The KH-like domain of the GTPase Der from Mycobacterium bovis presents a site of mixed chemistry. Its strands expose phenylalanine, leucine and valine side chains among threonines and arginines, so a binder has to cover a greasy surface while leaving the polar groups around it with partners or with water. The binder here is a helical miniprotein of 94 residues. All structures and changes in binding are computed predictions, not experimental observations.

Target sequence: TRIATGPLNTWLTEVTAATPPPVRGGKQPRILFATQATARPPTFVLFTTGFLEAGYRRFLERRLRETFGFDGSPIRVNVRVRE

Starting binder: SPQEARAELLQAFVAAIKEFVADLLAGAKFTAAQAKHILDNSKDIVELVEQEVAKAEKMKGEFAGEILQALKEMLELAKMMVEFFKETYERLLQ

Folding the sequences together gives this model.
Amino acid sequence: TRIATGPLNTWLTEVTAATPPPVRGGKQPRILFATQATARPPTFVLFTTGFLEAGYRRFLERRLRETFGFDGSPIRVNVRVRE
Amino acid sequence: SPQEARAELLQAFVAAIKEFVADLLAGAKFTAAQAKHILDNSKDIVELVEQEVAKAEKMKGEFAGEILQALKEMLELAKMMVEFFKETYERLLQ
């Protein structure tokens, strides 16, 4: 299953507003843009302002699975911020 | 290699943003709140990517040109998104 980029990003806006990423180094990272890079396995690439804790990434994977119907499938979330 | 991995990641983002822009041109709809949020994020992307372009212009290596080109494409797409969502948000407030 492939999620269109528009719905993915609007969904992420709602999720992060309800459950913000943990603050790190005095700053709360923001997810600026996201896309699904592959469908097999479902792999999501996030463009962020900072590091996302592993627990938060697993939270996003769970919510993606629940919301978009990836039940039973492994989901990978790759996070990249500036070099 | 680290440069190769970065080039691939940036190229994936460029492709994704192009897909998103295509959805916009096809008439994707947004609430005012969604438009405002995407507008603000797009402005942050512009600022961040401008910094990365400046760094990439000094970069050396086999994949430096690909990184620079991807960043320049990302910058132009982000600027287009800023303009589109600025207009969309203003329209939705009317």
């Amino acid at each position: 299953t492939r999620i269109a980029t528009g719905p993915l990003n609007t969904w992420l806006t709602e999720v992060t507003a309800a459950t913000p990423p943990p603050v790190r180094g005095g700053k709360q990272p923001r997810i600026l843009f996201a896309t699904q890079a592959t469908a097999r396995p479902p792999t999501f690439v996030l463009f962020t302002t900072g590091f996302l804790e592993a627990g938060y990434r697993r939270f996003l994977e769970r919510r993606l699975r629940e919301t978009f119907g990836f039940d039973g499938s492994p989901i990978r979330v790759n996070v990249r911020v500036r070099e | 290699s680290p440069q190769e991995a970065r080039a691939e990641l940036l190229q994936a983002f460029v492709a994704a943003i192009k897909e998103f822009v295509a959805d916009l041109l096809a008439g994707a709809k947004f609430t005012a709140a969604q438009a405002k949020h995407i507008l603000d994020n797009s402005k942050d992307i512009v600022e961040l990517v401008e910094q990365e372009v400046a760094k990439a212009e000094k970069m050396k290596g086999e994949f430096a040109g690909e990184i620079l080109q991807a960043l320049k494409e990302m910058l132009e797409l982000a600027k287009m998104m800023v303009e589109f969502f600025k207009e969309t948000y203003e329209r939705l407030l009317q």

Each round mutates the working design, meaning the best binder so far, and is compared with it.

## Round 1: positions 6 and 16

Arg6 to Tyr with Ala16 to Thr reduces predicted binding. In the binder's first helix, Arg6 forms a salt bridge with target Glu83, and Ala16 rests against target Thr35. Tyrosine gives up the charge, and branched threonine may crowd a close fit. The variant cannot be placed reliably on the target, and neither mutation can be singled out.

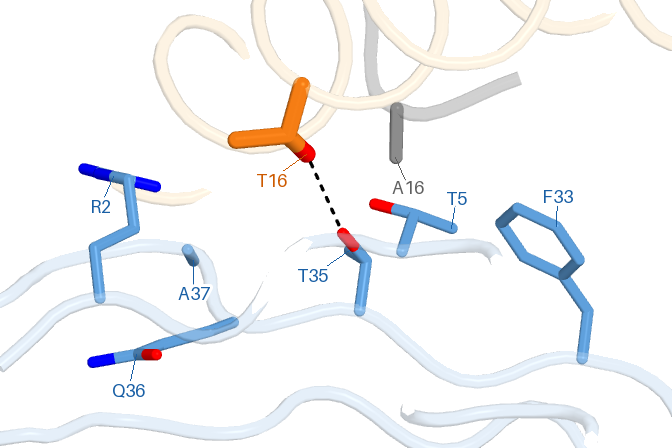
Ala16 to Thr near target Phe33, Thr35 and Gln36, with the old side chain gray, the new one orange and target residues blue. Dashes in these pictures mark polar contacts in a single prediction; only those that persist from model to model count as bonds in the text.

## Round 2: position 37

With His37 to Phe, the binder is predicted to bind more weakly. His37, in the second helix, lies against target Thr13 and hydrogen bonds to it. Phenylalanine keeps a flat ring but cannot make that bond, a plausible cause of the loss, although its own placement is uncertain.

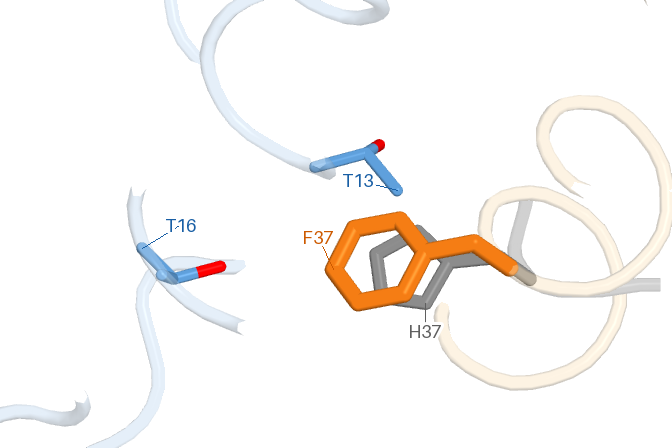
His37 to Phe beside target Thr13 and Thr16.

## Round 3: positions 9 and 45

Predicted binding is reduced by Leu9 to Tyr together with Ile45 to Val. Leu9, in the first helix, touches target Arg80, while Ile45, in the second, covers target Leu32 and Phe47. Tyrosine adds bulk at one contact and valine removes a carbon from the other. No dependable model of the complex shows which matters.

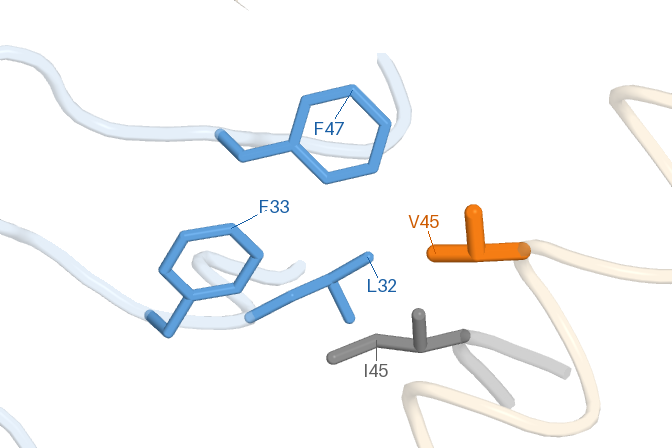
Ile45 to Val with target Leu32, Phe33 and Phe47.

## Round 4: positions 16 and 38

Ala16 to Asp and Ile38 to Met give a variant predicted to bind more weakly. Ala16 sits against target Thr35, where a carboxylate might be costly to shield from water. Ile38, in the second helix, has no consistent target contact to lose. The new contacts are unresolved, so either mutation could be responsible.

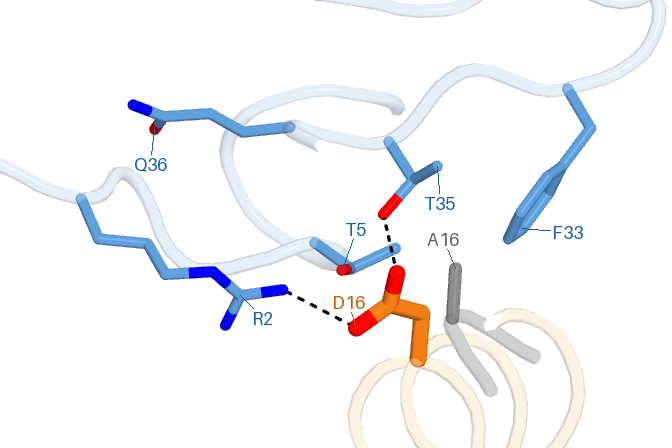
Ala16 to Asp near target Phe33, Thr35 and Gln36.

## Round 5: position 23

Asp23 to Asn reduces predicted binding. The mutation removes a negative charge from the first helix with little change of shape. Asp23 has no stable partner on the target, and the variant has no trustworthy bound arrangement, so the contacts do not explain this result.

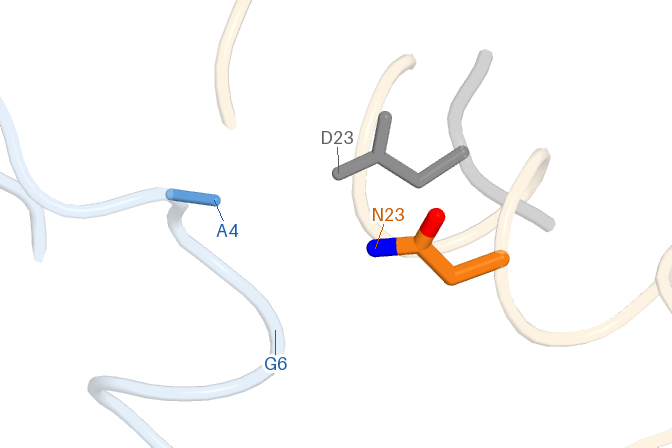
Asp23 to Asn with target Ala4 and Gly6.

## Round 6: positions 6 and 41

Combining Arg6 to Met with Asn41 to Asp leaves predicted binding reduced. Methionine cannot keep the salt bridge to target Glu83. Asn41, in the second helix, nestles against target Leu32 and hydrogen bonds to its backbone; aspartate has a similar shape but is charged and lacks the amide's donor group. Either change could hurt, and the variant's position is uncertain.

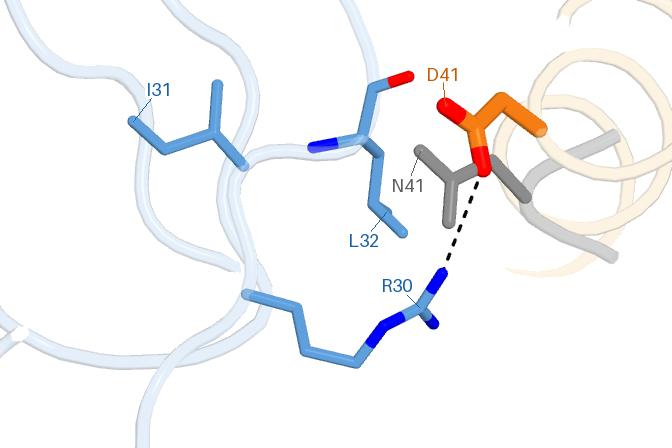
Asn41 to Asp beside target Arg30, Ile31 and Leu32.

## Round 7: position 9

Leu9 to Tyr on its own is predicted to bind more weakly. The loss in round 3 therefore need not involve the valine. A rigid aromatic ring may fit poorly where leucine meets target Arg80, though the tyrosine's contacts cannot be assigned.

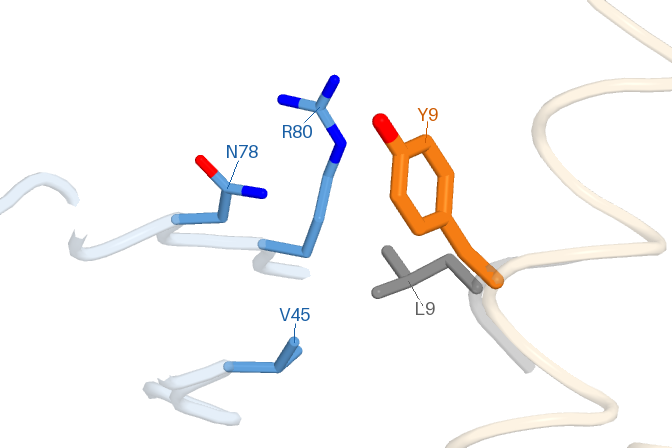
Leu9 to Tyr, laid onto the working design's pose, with target Val45, Asn78 and Arg80.

## Round 8: position 48

Predicted binding is reduced with Leu48 to Phe. From the second helix, Leu48 leans on target Phe47 and Arg82. Phenylalanine can in principle stack with either, but no well-defined complex emerges. The larger, flatter side chain may simply be a poorer fit.

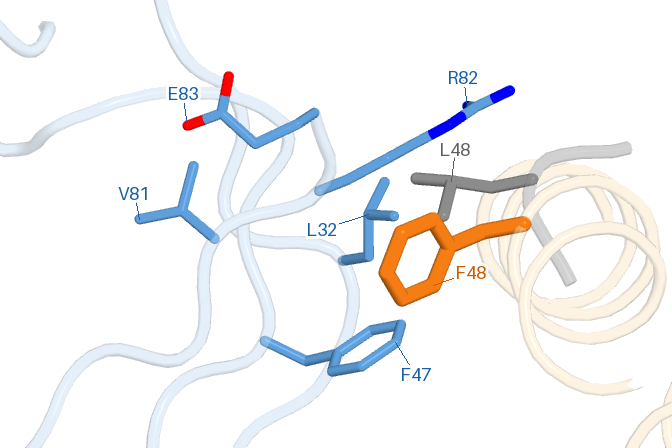
Leu48 to Phe among target Leu32, Phe47, Val81 and Arg82.

## Round 9: positions 20 and 41

A binder carrying Phe20 to Asn and Asn41 to Ala is predicted to bind more weakly. Phe20, in the first helix, lays its ring against target Thr5 and Phe33, a surface that small, polar asparagine would cover poorly. Alanine also forfeits the hydrogen bond to the backbone of target Leu32. Both helices may lose grip, but the new geometry is unclear.

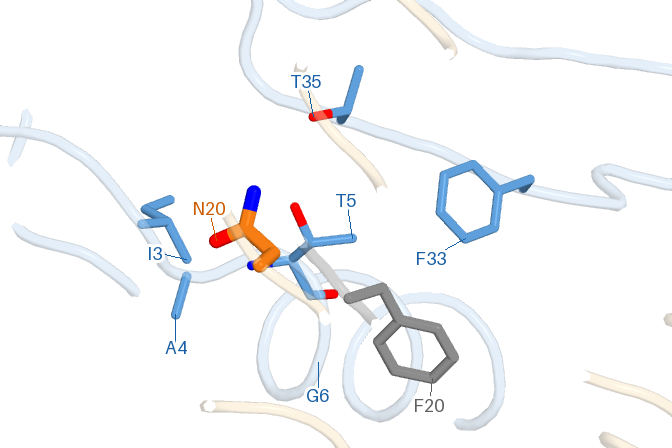
Phe20 to Asn, superimposed on the working design's pose, near target Thr5, Gly6 and Phe33.

## Round 10: position 41

Asn41 to Phe reduces predicted binding. The ring offers more nonpolar surface to target Leu32 but cannot hydrogen bond to its backbone. Although the variant is not placed with confidence, the result suggests that greasy bulk is no substitute for that polar contact.

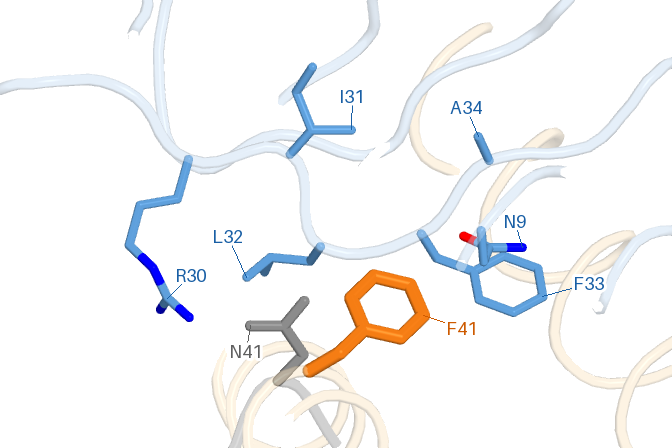
Asn41 to Phe, overlaid on the working design's pose, with target Asn9 and Arg30 through Ala34.

## Round 11: position 41

With Asn41 to Ser, predicted binding is reduced. Serine can hydrogen bond, but it is shorter than asparagine and may not reach the backbone of target Leu32; no reliable structure settles this. Polarity alone seems insufficient. None of the mutations so far is kept, and the starting binder remains the working design.

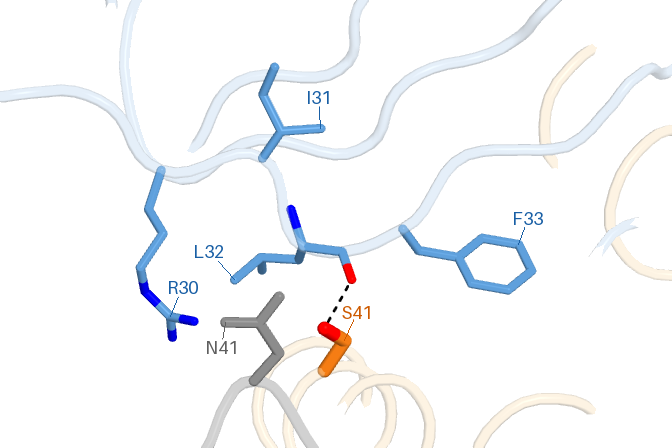
Asn41 to Ser beside target Arg30, Ile31, Leu32 and Phe33.

## Round 12: position 20

Phe20 to Tyr is predicted to bind far more tightly. Tyrosine preserves the ring's contacts with target Thr5 and Phe33 and also reaches target Gly6. Glycine has no side chain, so it plausibly leaves room on the target helix for the added hydroxyl, although no hydrogen bond is identified.

Elsewhere, binder Phe13 gains contact with target Thr35, while binder Gln34 leaves target Thr10 and binder Gln51 loses its hydrogen bond to target Arg82. A single added oxygen thus appears to adjust how the binder sits. Tyr20 enters the working design.

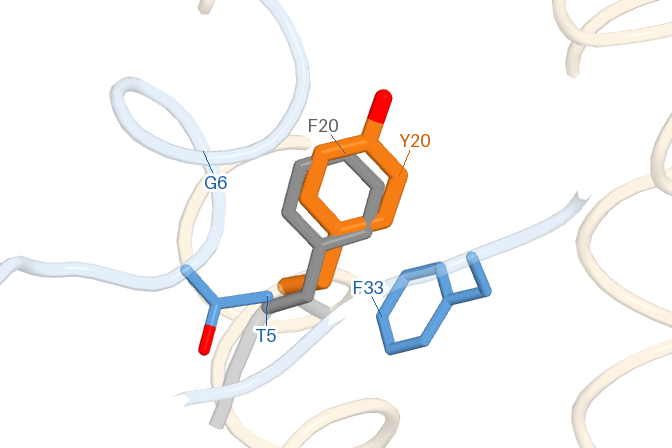
Phe20 to Tyr with target Thr5, Gly6 and Phe33.

## Round 13: positions 9 and 10

Leu9 to Lys with Leu10 to Ile greatly reduces predicted binding. Leu9 now lies against target Val45 and Asn78, whereas its neighbour Leu10 makes no lasting target contact. Lysine would bring charge to a partly nonpolar spot, and isoleucine is less favorable in a helix than leucine. Without a credible bound model, both explanations remain open.

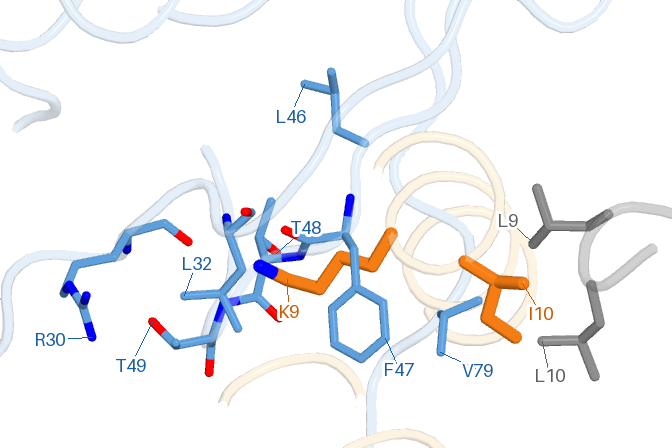
Leu9 to Lys and Leu10 to Ile, laid onto the working design's pose, with target Leu32, Leu46, Phe47 and Val79.

## Round 14: position 41

Predicted binding is sharply reduced by Asn41 to Ala. In the working design, Asn41 hydrogen bonds to target Arg30 as well as to the backbone of target Leu32, against which it also rests. A methyl group can make neither bond. The variant's placement is uncertain, but this lone truncation points to the amide as an anchor.

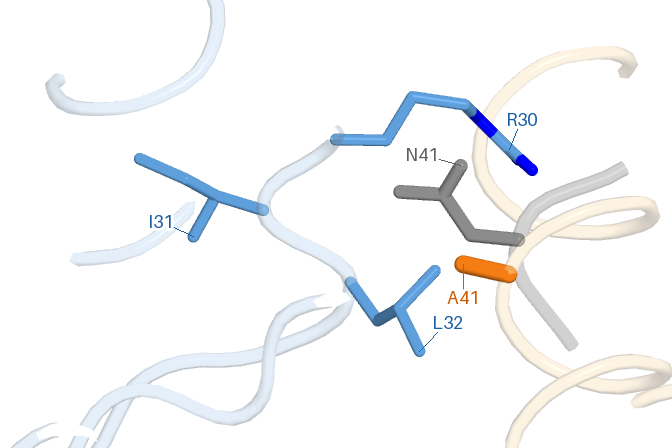
Asn41 to Ala next to target Arg30, Ile31 and Leu32.

## Round 15: positions 41 and 52

The pairing of Asn41 to Tyr and Glu52 to Asp is predicted to bind far more weakly. Tyrosine is probably too long to reproduce the amide's bonds to target Arg30 and Leu32. Glu52, further along the second helix, only grazes target Val81. Earlier rounds make position 41 the likelier cause, but the new contacts are unknown and the effects are not separated.

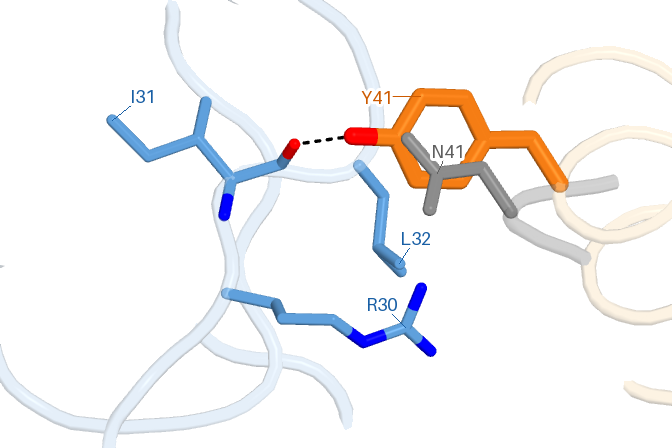
Asn41 to Tyr with target Arg30, Ile31 and Leu32.

## Round 16: positions 48 and 51

Leu48 to Arg and Gln51 to Glu together bring a large reduction in predicted binding. Leu48 now contacts target Phe47 and Thr49, and Gln51 has no persistent partner. Arginine would replace a nonpolar contact with a positive charge near target Arg82. That is a reasonable suspect, though the complex is poorly defined and the glutamate may contribute.

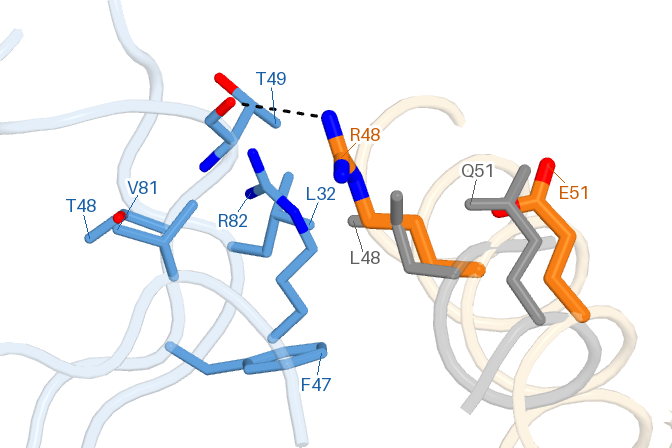
Leu48 to Arg and Gln51 to Glu near target Phe47, Thr49, Val81 and Arg82.

## Round 17: positions 12 and 52

With Ala12 to Ser and Glu52 to Val, the binder is predicted to bind much more weakly. Ala12, in the first helix, just brushes target Ala37, as Glu52 does target Val81. Such slight contacts do not explain so large a loss, and the variant yields no firm placement. The working design still differs from the start only by Tyr20.

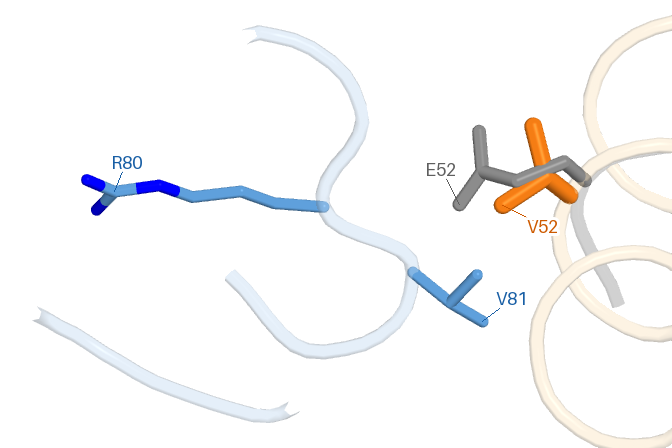
Glu52 to Val, superimposed on the working design's pose, beside target Arg80 and Val81.

## Round 18: positions 13 and 38

Predicted binding is greatly improved by Phe13 to Val with Ile38 to Phe. Phe13, in the first helix, spreads across target Phe33, Thr35, Val45, Leu46 and Phe47, whereas valine meets only target Val45. Phe38 lightly touches target Asn9 and Thr13, where isoleucine has no regular contact.

The binder also shifts. Its Ala12 settles onto target Ala37 and its Asp44 gains a salt bridge with target Arg82, while its Arg6 comes close to the like charge of target Arg80. Binder His37 and Val49 lose their packing against target Thr13 and Phe47, respectively. Less bulk over the strands and more beside the target helix may let the binder seat better, but neither mutation can take the credit alone. Both are carried forward.

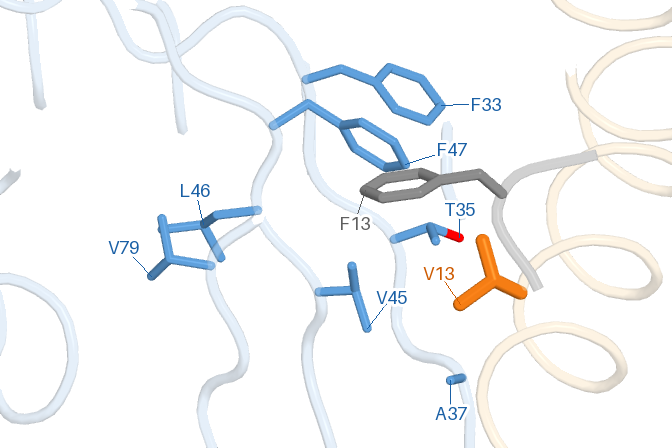
Phe13 to Val among target Phe33, Thr35, Val45 and Phe47.

## Round 19: positions 6 and 45

Arg6 to Glu with Ile45 to Leu is predicted to bind more tightly. Glu6 forms a salt bridge with target Arg80, replacing a likely repulsion with an attraction. Ile45 contacts target Leu32 and Phe33, while leucine, branched further from the backbone, meets target Phe33 and Phe47.

Binder His37 regains its packing with target Thr13, binder Asp44 comes to rest against target Arg82, and binder Leu48 loses a contact with target Arg80. Both the charge reversal and the repacking could help, and both mutations are kept.

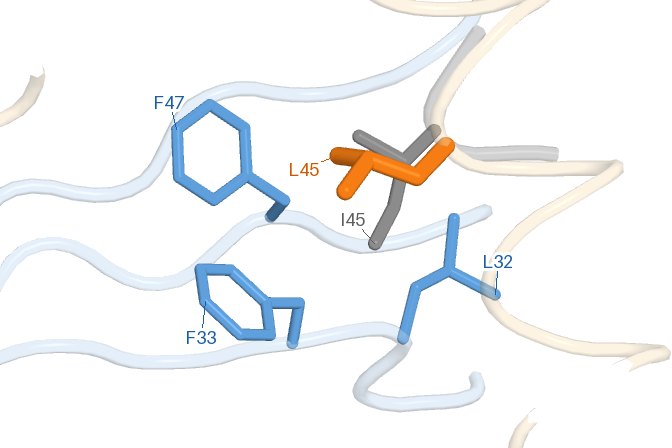
Ile45 to Leu with target Leu32, Phe33 and Phe47.

## The final design

The best design is that of round 19, which is predicted to bind far more tightly than the start and has a confidently modelled interface. It carries Arg6 to Glu, Phe13 to Val, Phe20 to Tyr, Ile38 to Phe and Ile45 to Leu.

Final binder: SPQEAEAELLQAVVAAIKEYVADLLAGAKFTAAQAKHFLDNSKDLVELVEQEVAKAEKMKGEFAGEILQALKEMLELAKMMVEFFKETYERLLQ

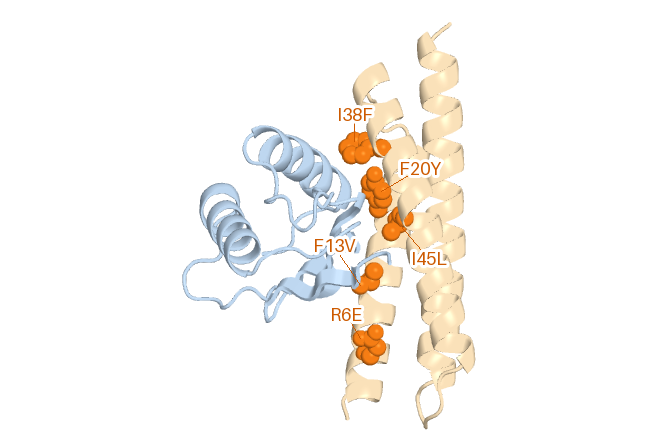
The whole final complex, with the target pale blue, the binder pale orange and side chains that differ from the start as orange spheres.

## What this target wants

The predictions favor aliphatic side chains over the target's strands. Binder Leu9, Val13, Ile17, Leu45 and Leu48, backed by Met74 and Met81 from the third helix, together cover target Phe33, Val45 and Phe47. Small binder residues Ala12 and Ala16 sit against target Ala37 and Thr35. Rings are favored toward the target helix: binder Tyr20 by target Thr5 and Gly6, binder His37 by target Thr13, and binder Phe38 by target Asn9. Tyr20 is the only gain isolated by a single mutation; Val13 with Phe38, and Glu6 with Leu45, are supported as pairs.

At binder position 41, the predictions favor asparagine, which bonds to target Arg30 and the backbone of target Leu32, over every replacement tried. Around the edge they favor complementary charge. Binder Glu6 and Glu52 pair with target Arg80, binder Asp44 with target Arg30 and Arg82, binder Glu47 with target Arg82, and binder Lys55 with target Glu83.

The mutations to avoid, each of which reduces predicted binding alone, are Leu9 to Tyr, Asp23 to Asn, His37 to Phe, Leu48 to Phe, and Asn41 to Ala, Ser or Phe. More tentatively, since the evidence comes from paired mutations, the predictions favor keeping binder position 16 small and positions 9 and 48 free of positive charge.